Side-chain changes in a minibinder against a nuclear transport factor 2 family protein

The target was a nuclear transport factor 2 family protein from Microbacteriaceae, or possibly one domain of it. Its site combined hydrophobic patches with charged side chains, mostly on loops and helices.

Target sequence: MVIGAPAKGGDQVEVALGFHRTLEAGDFDAFEALFTPDAVNELPFHSPVSPAEFVGAEAIAADYRKMISKRKDLQFTIHTVTTDADTNRVILEFSGRSIIGETGALYEQDYVGVFTIEGSQISRLRLYADPQRAAKALQPIR

Starting binder, 66 residues: MKYKFDGTYNPEARAKEAIKILKEMVKNGDVDGEEYEAVVAVAYQYADEEEYEELEKVLDEVEKLR

Computed backbone of the complex, before any changes:
């Protein structure tokens, strides 16, 4: 994970950055613990063949475990950090880079994530990404 | 979309659902384009080793259509 200097409100930013940290580590128990039990992960640009949201920490973690199972050397780069204390939100612009399993394909994605923080956990994540890039990268080589 | 995933979302069943849809696509000759590509990506992304072997067989059939 590569980030610039954090702004004030660093406790909430550190909670949000747990998302990137635990996924890079492949630590899905820690990943699940980041979310409140009833958290929602919304996917506004979801592929038509995928759900628009995951509901509950357990469901979120189960999906991400499967979703990234083919990715090696997953690394995130944080480009901007914006906080809104009035709404307990952290807005991150970031990118991800990984090598797809046995194909060796490079998968690069750009994201905006809007993390709503409740105490020391994420209660809502609205994650924007490009489903076309994912679909093109996640093809077995033929 | 012409092809639809059914029922309550379950990541543990996702690859099986995607492969079922791909088999229907093969029967209908719908083996290119964005819908096909998206379904293949879901099948691959969520497949365990056994499901991946099944996916490979479906993709071999697609190559025969080309």
């Amino acid at each position: 994970m590569v980030i610039g200097a954090p702004a004030k409100g660093g406790d909430q930013v550190e909670v949000a950055l747990g998302f990137h940290r635990t996924l890079e580590a492949g630590d899905f128990d820690a990943f699940e613990a980041l979310f409140t039990p009833d958290a929602v992960n919304e996917l506004p640009f979801h592929s038509p063949v995928s759900p628009a949201e995951f509901v509950g920490a357990e469901a979120i973690a189960a999906d991400y475990r499967k979703m990234i199972s083919k990715r090696k050397d997953l690394q995130f780069t944080i480009h901007t950090v914006t906080t809104d204390a009035d709404t307990n939100r952290v807005i991150l612009e970031f990118s991800g880079r990984s090598i797809i399993g046995e194909t060796g394909a490079l998968y690069e994605q750009d994201y905006v994530g809007v993390f709503t923080i409740e105490g020391s956990q994420i209660s809502r994540l609205r994650l924007y990404a490009d489903p076309q890039r994912a679909a093109k990268a996640l093809q077995p080589i033929r | 979309m012409k092809y639809k995933f059914d029922g309550t979302y379950n990541p543990e069943a996702r690859a099986k659902e995607a492969i079922k849809i791909l088999k229907e696509m093969v029967k209908n000759g719908d083996v290119d384009g964005e819908e096909y590509e998206a379904v293949v990506a879901v099948a691959y992304q969520y497949a365990d080793e056994e499901e991946y072997e099944e996916l490979e067989k479906v993709l071999d059939e697609v190559e025969k259509l080309r």

Binding was never measured; all structures and outcomes here were computed predictions.

Binder helix 2 lay against the target from D63 to R71 and from A135 to P140. The binder's opening loop and helix 1 met the target around V49 and D63, while helix 3 reached target P140 and R142. Each trial made one mutation in the working design, the best binder so far, and was judged against it.

Trial 1 made L59K in helix 3, where leucine rested against target P140 and R142. The predicted effect on binding was strongly negative. The binder could no longer be placed reliably on the target, perhaps because a charge was poorly tolerated in this nonpolar contact.

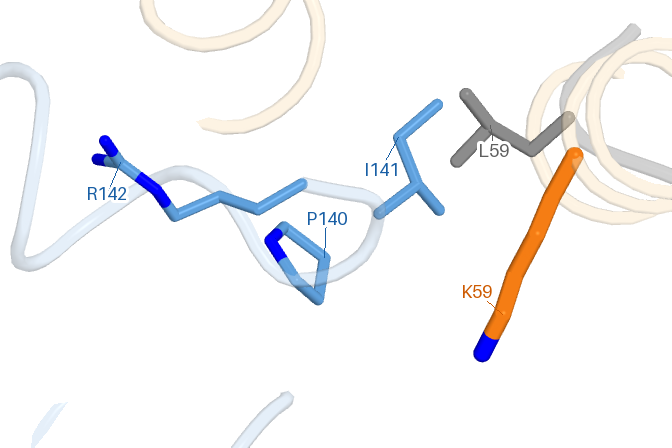
L59K beside target P140, I141 and R142, with the old side chain gray, the new one orange and target residues blue. Throughout, dashed lines are the polar contacts of just the one model drawn; some don't hold up in repeat predictions, and the text doesn't count them.

Trial 2 introduced F5L in the opening loop, where phenylalanine touched target V49. In predicted binding, the variant was far inferior to the working design. Leucine still reached that valine, while binder Y9 lost target P51 and D63. The larger ring may have supported the loop better.

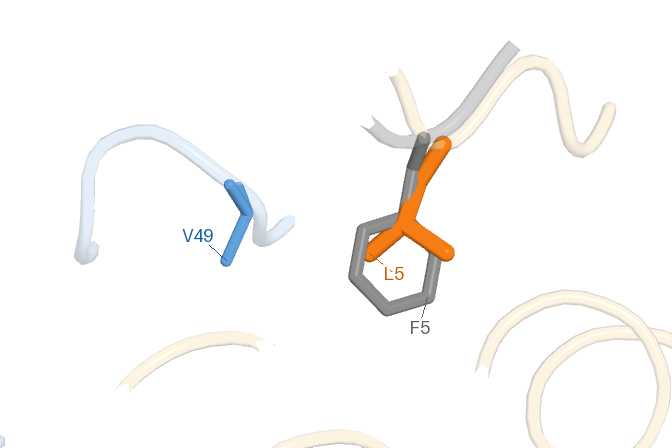
F5L beside target V49.

Trial 3 tested E37P in helix 2. Glutamate touched target A135, formed a salt bridge with K136 and hydrogen-bonded through its backbone to Q139. The model estimated that binding diminished. Only the backbone bond survived, suggesting that the glutamate side chain was useful or that proline strained the helix.

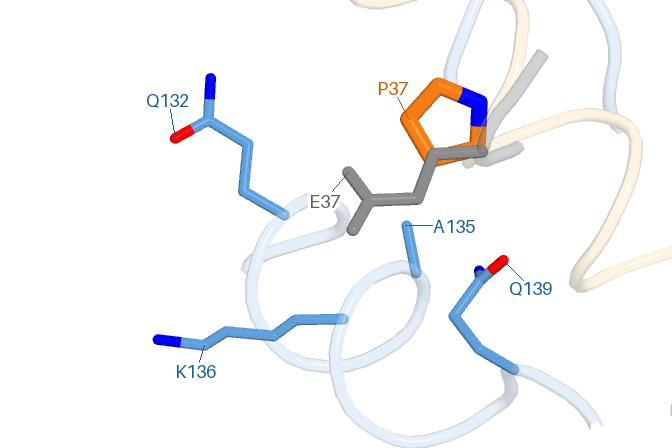
E37P near target Q132, A135, K136 and Q139.

Trial 4, L59F, returned to the leucine lying against target P140 and R142. With this mutation, predicted affinity held about steady, and leucine was kept. Phenylalanine preserved both contacts, so the position apparently had room for a larger hydrophobic group.

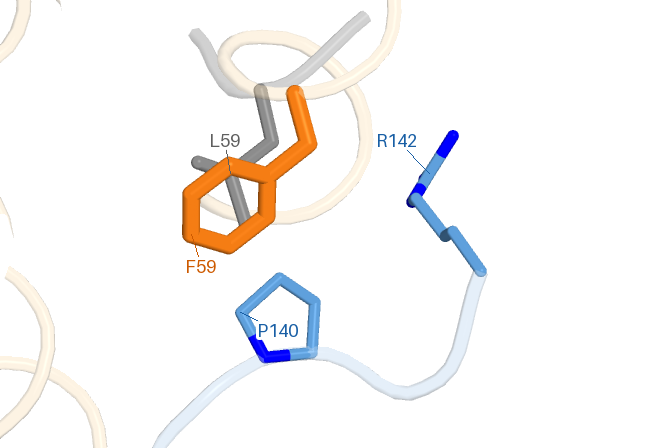
L59F beside target P140 and R142.

Trial 5 made Q45R in helix 2, where glutamine touched target M67 and L138 and hydrogen-bonded to R71. The prediction flagged it as probably much looser than the working design. Arginine kept the nonpolar contacts and made a backbone bond to target K70, but lost the bond to R71. A long cation plausibly fitted poorly beside these two basic residues.

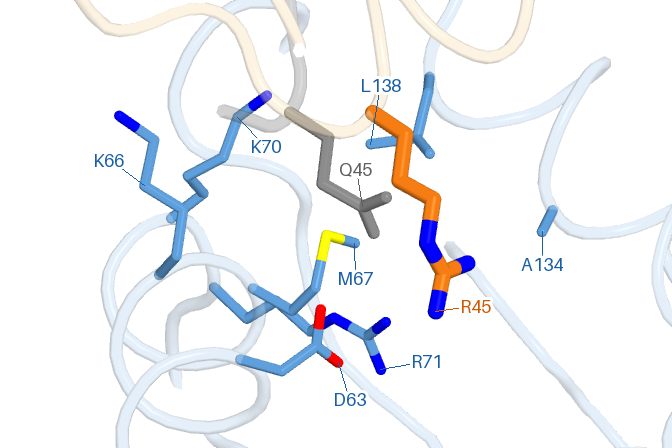
Q45R among target residues including M67, K70, R71 and L138.

Trial 6 applied L59V to the leucine contacting target P140 and R142. The predicted outcome was a large loss of affinity. Valine reached only the arginine, and several helix 2 contacts disappeared. Taken with lysine and phenylalanine, this suggested a need for a hydrophobic side chain long enough to reach target P140.

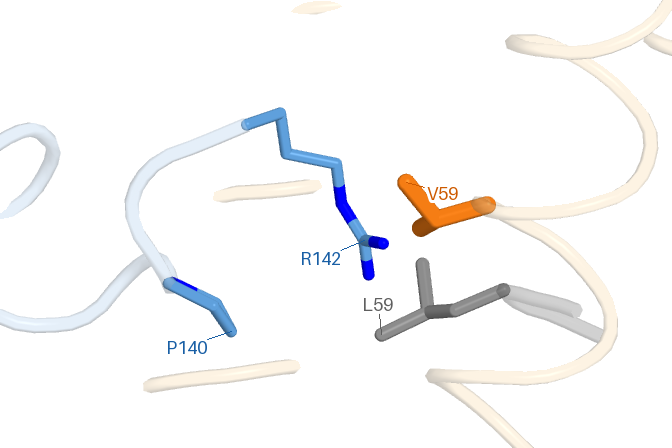
L59V beside target P140 and R142.

Trial 7, Q45D, replaced the glutamine that met target M67, L138 and R71. The computed effect on binding was negative. Aspartate retained the nonpolar contacts and even formed a salt bridge with target R71. Since neither charge had helped here, the cost of stripping water from a charged group may have outweighed the pairing.

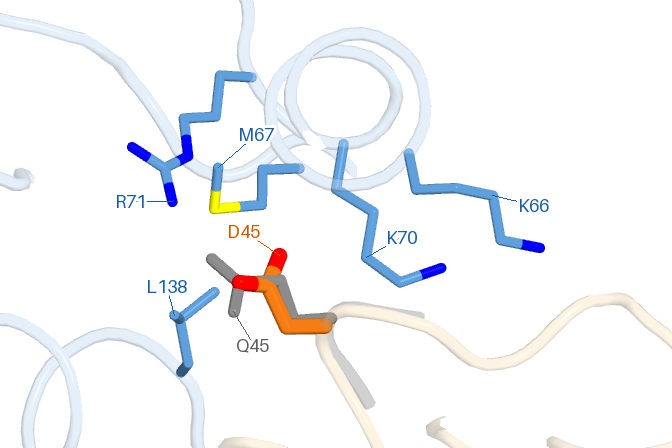
Q45D among target K66, M67, K70, R71 and L138.

Trial 8 introduced Y9L in the opening loop, where tyrosine lay against target P51, F54 and D63 and hydrogen-bonded to the last. In predicted binding, the variant was superior, and it became the working design. Leucine had no stable target contact, but binder R14 exchanged its bond to the target V49 backbone for contact with P51 and a salt bridge with D63. Removing the ring may have favored this arrangement, although the same bridge had appeared with F5L and E37P without rescuing them.

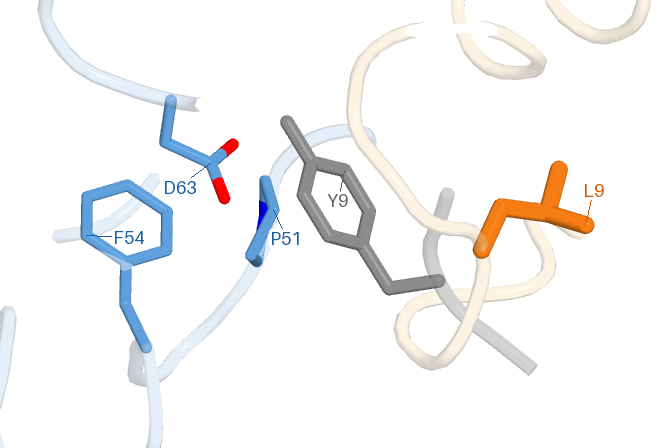
Y9L near target P51, F54 and D63.

Trial 9 tested A47N in the loop after helix 2, where the alanine backbone hydrogen-bonded to target K70. The model estimated that binding diminished greatly. Asparagine kept that bond and added others to target K70 and E102, so the contacts did not explain the loss. The loop may have had little tolerance for a larger residue.

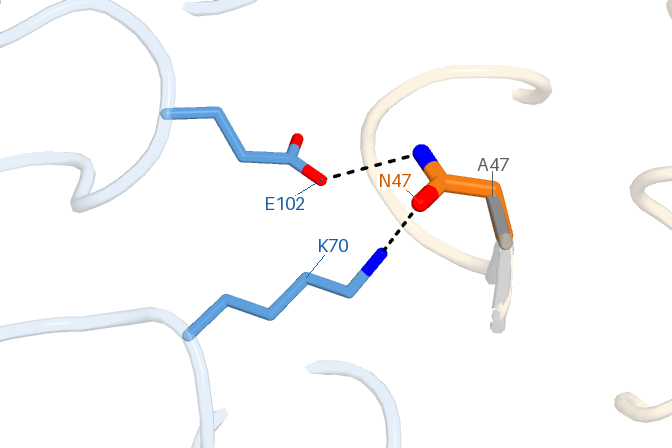
A47N beside target K70 and E102.

Trial 10 made Y44L in helix 2. Tyrosine spanned target K70, I100, E102, L138 and P140, with hydrogen bonds to K70 and E102. With this mutation, predicted affinity fell. Leucine touched only target L138 and P140; the narrower contact or a poor fit of its branched shape might have contributed.

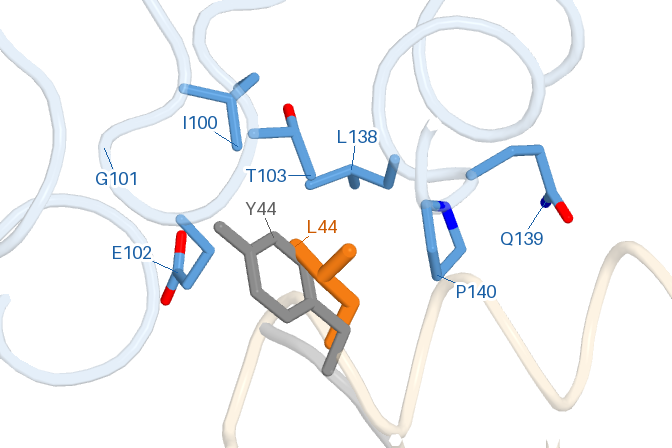
Y44L among target residues including I100, E102, L138 and P140.

Trial 11, V40I, altered a helix 2 valine seated against target Q139 and P140. The prediction flagged it as probably much looser. Isoleucine lost target P140, and neighboring binder A41 lost target L138. The extra carbon plausibly shifted a closely fitted helix.

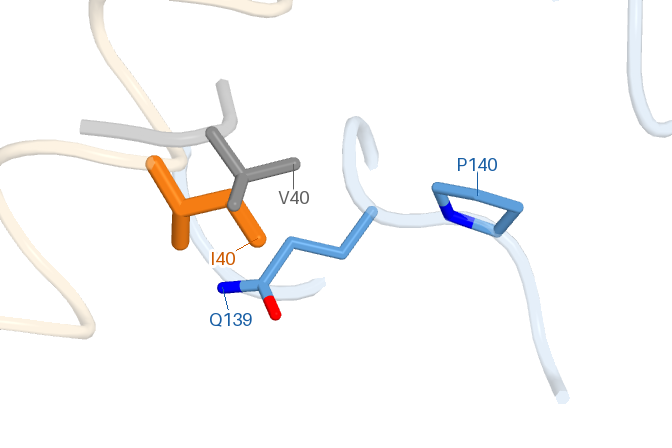
V40I beside target Q139 and P140.

Trial 12 applied A47S to the alanine whose backbone bonded to target K70. The predicted outcome was essentially unchanged affinity, and alanine stayed. Serine preserved the bond and was presumably small enough for the loop.

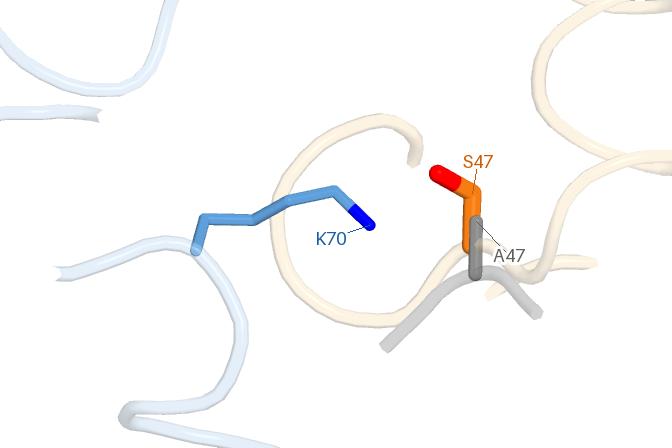
A47S beside target K70.

Trial 13 introduced Y46R in helix 2, where tyrosine touched target K66 and M67 and made a backbone bond to the lysine. The predicted effect on binding was strongly negative. Arginine kept these contacts and added a salt bridge with target D63, but binder Q45 lost its bond to target R71. An aromatic ring probably suited the methionine and lysine surface better than another positive charge.

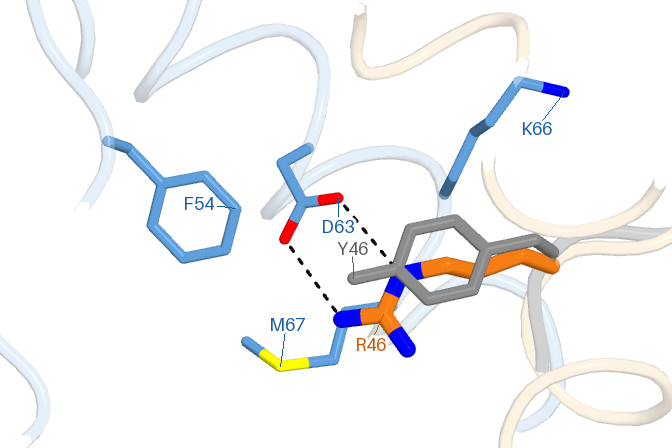
Y46R near target F54, D63, K66 and M67.

Trial 14 tested E37A, at a glutamate whose only stable contact was now its backbone bond to target Q139. In predicted binding, the variant was inferior to the working design. Alanine kept that bond, so the contacts offered no explanation. Like proline, it may have sacrificed attraction to nearby target K136.

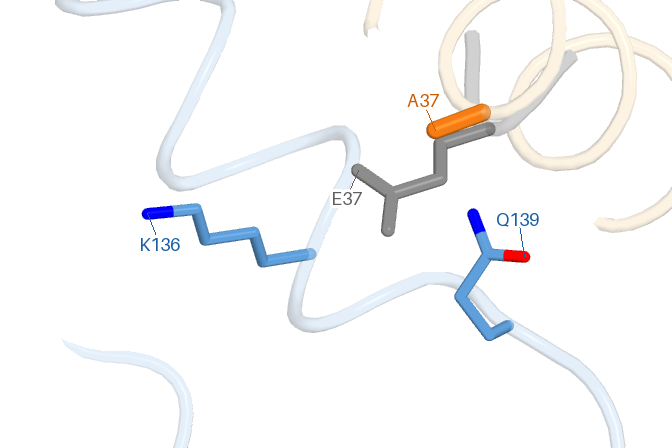
E37A near target K136 and Q139.

Trial 15, A47W, again changed the loop alanine bonded to target K70. The model estimated that binding diminished sharply. Tryptophan kept the bond and leaned on that lysine, while binder Y44 lost target K70 and I100. Crowding seemed likely, consistent with the tolerance of serine but not asparagine.

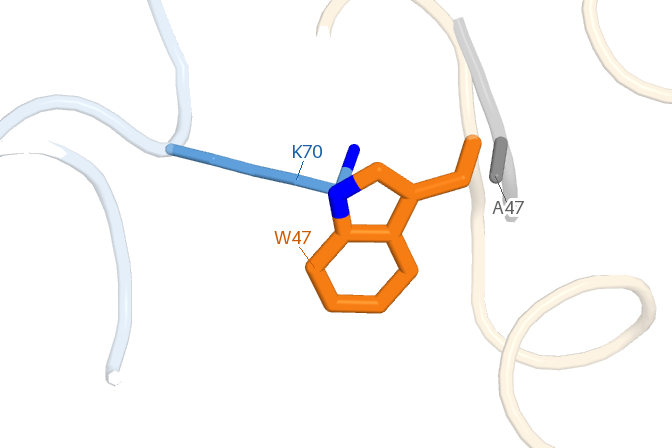
A47W beside target K70.

Trial 16 made P11S in helix 1, where proline touched target A62 and D63. With this mutation, predicted affinity rose, and serine was carried forward. It kept both contacts, while binder V42 reached target S50 and binder Y46 regained target D63, although some contacts with target E102 and M67 were lost. A less constrained backbone may have let the helices settle differently.

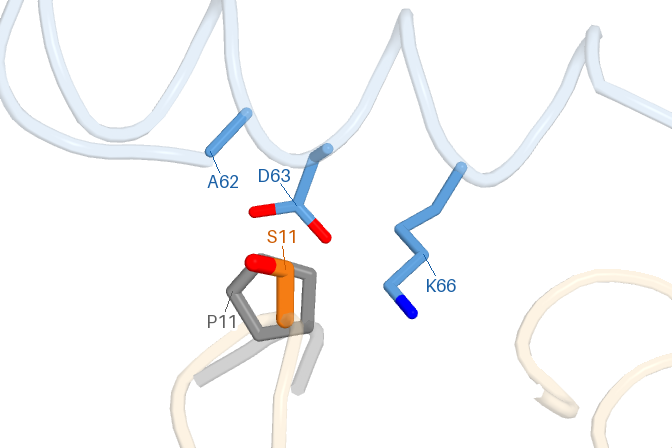
P11S near target A62, D63 and K66.

Trial 17 introduced G7E in the opening loop, where glycine had no lasting target contact. The prediction flagged it as probably tighter, and it joined the working design. Glutamate also stayed clear of the target, but binder Y44 recovered contacts with target E102 and binder V42 left target S50. The benefit was presumably indirect, perhaps through a less flexible loop.

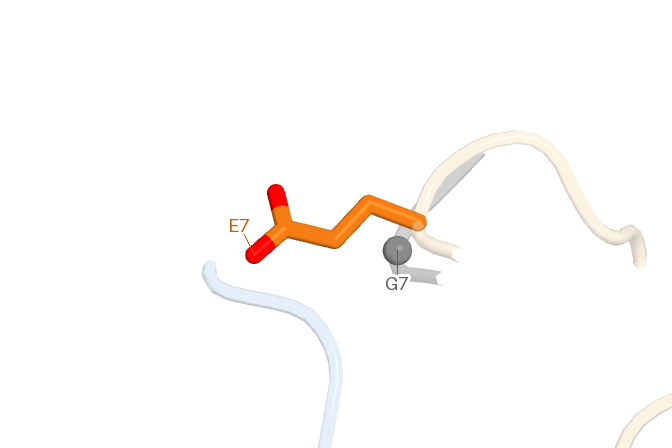
G7E, with no target residue close enough to be drawn.

Trial 18 applied Y44V to the tyrosine spanning target K70, I100, E102 and L138 through P140. The predicted outcome was little change in affinity, and tyrosine stayed. Valine touched target E102, L138 and P140 without hydrogen bonds, while binder D60 formed a salt bridge with target R142. That bridge and the retained glutamate contact, both absent with leucine, may have compensated for the ring.

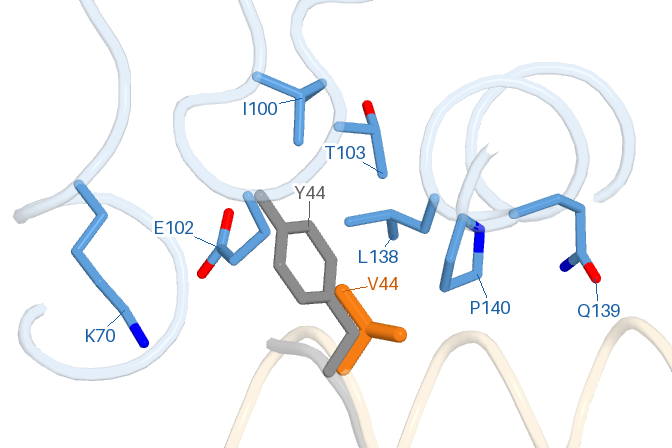
Y44V among target residues including K70, I100, E102, L138 and P140.

The best design carried G7E, Y9L and P11S. It was predicted to bind far better than the starting binder, with a confidently modelled interface.

Final sequence: MKYKFDETLNSEARAKEAIKILKEMVKNGDVDGEEYEAVVAVAYQYADEEEYEELEKVLDEVEKLR

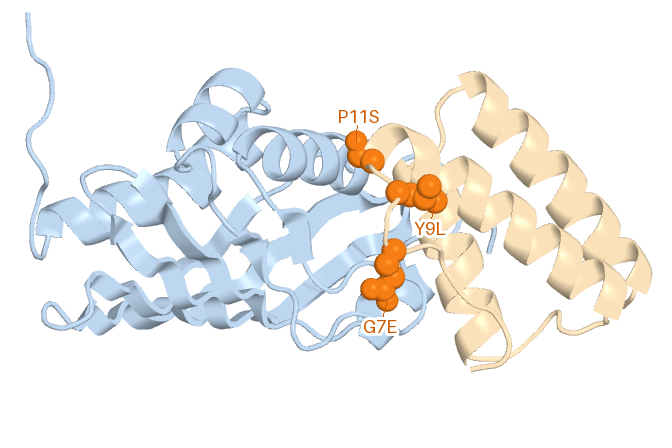
The final complex, with the target pale blue, the binder pale orange and the side chains changed by G7E, Y9L and P11S as orange spheres.

The predictions favored an interface carried by binder helix 2: compact V40 against target Q139 and P140, neutral Q45 beside target L138, aromatic Y46 against target K66 and M67, and acidic E37 near target K136. Binder position 44 accepted tyrosine or valine, but leucine fared worse. Around this core, the binder did best with phenylalanine at 5 against target V49, alanine or serine at 47 beside target K70, and leucine or phenylalanine at 59 against target P140.

The predicted gains all came near the binder's amino terminus, from glutamate at 7, leucine at 9 and serine at 11, with binder R14 paired to target D63. The predictions argued against added bulk at 40, residues larger than serine at 47, a short or charged side chain at 59, and aspartate at 45 or arginine at 45 or 46, even where a new salt bridge formed.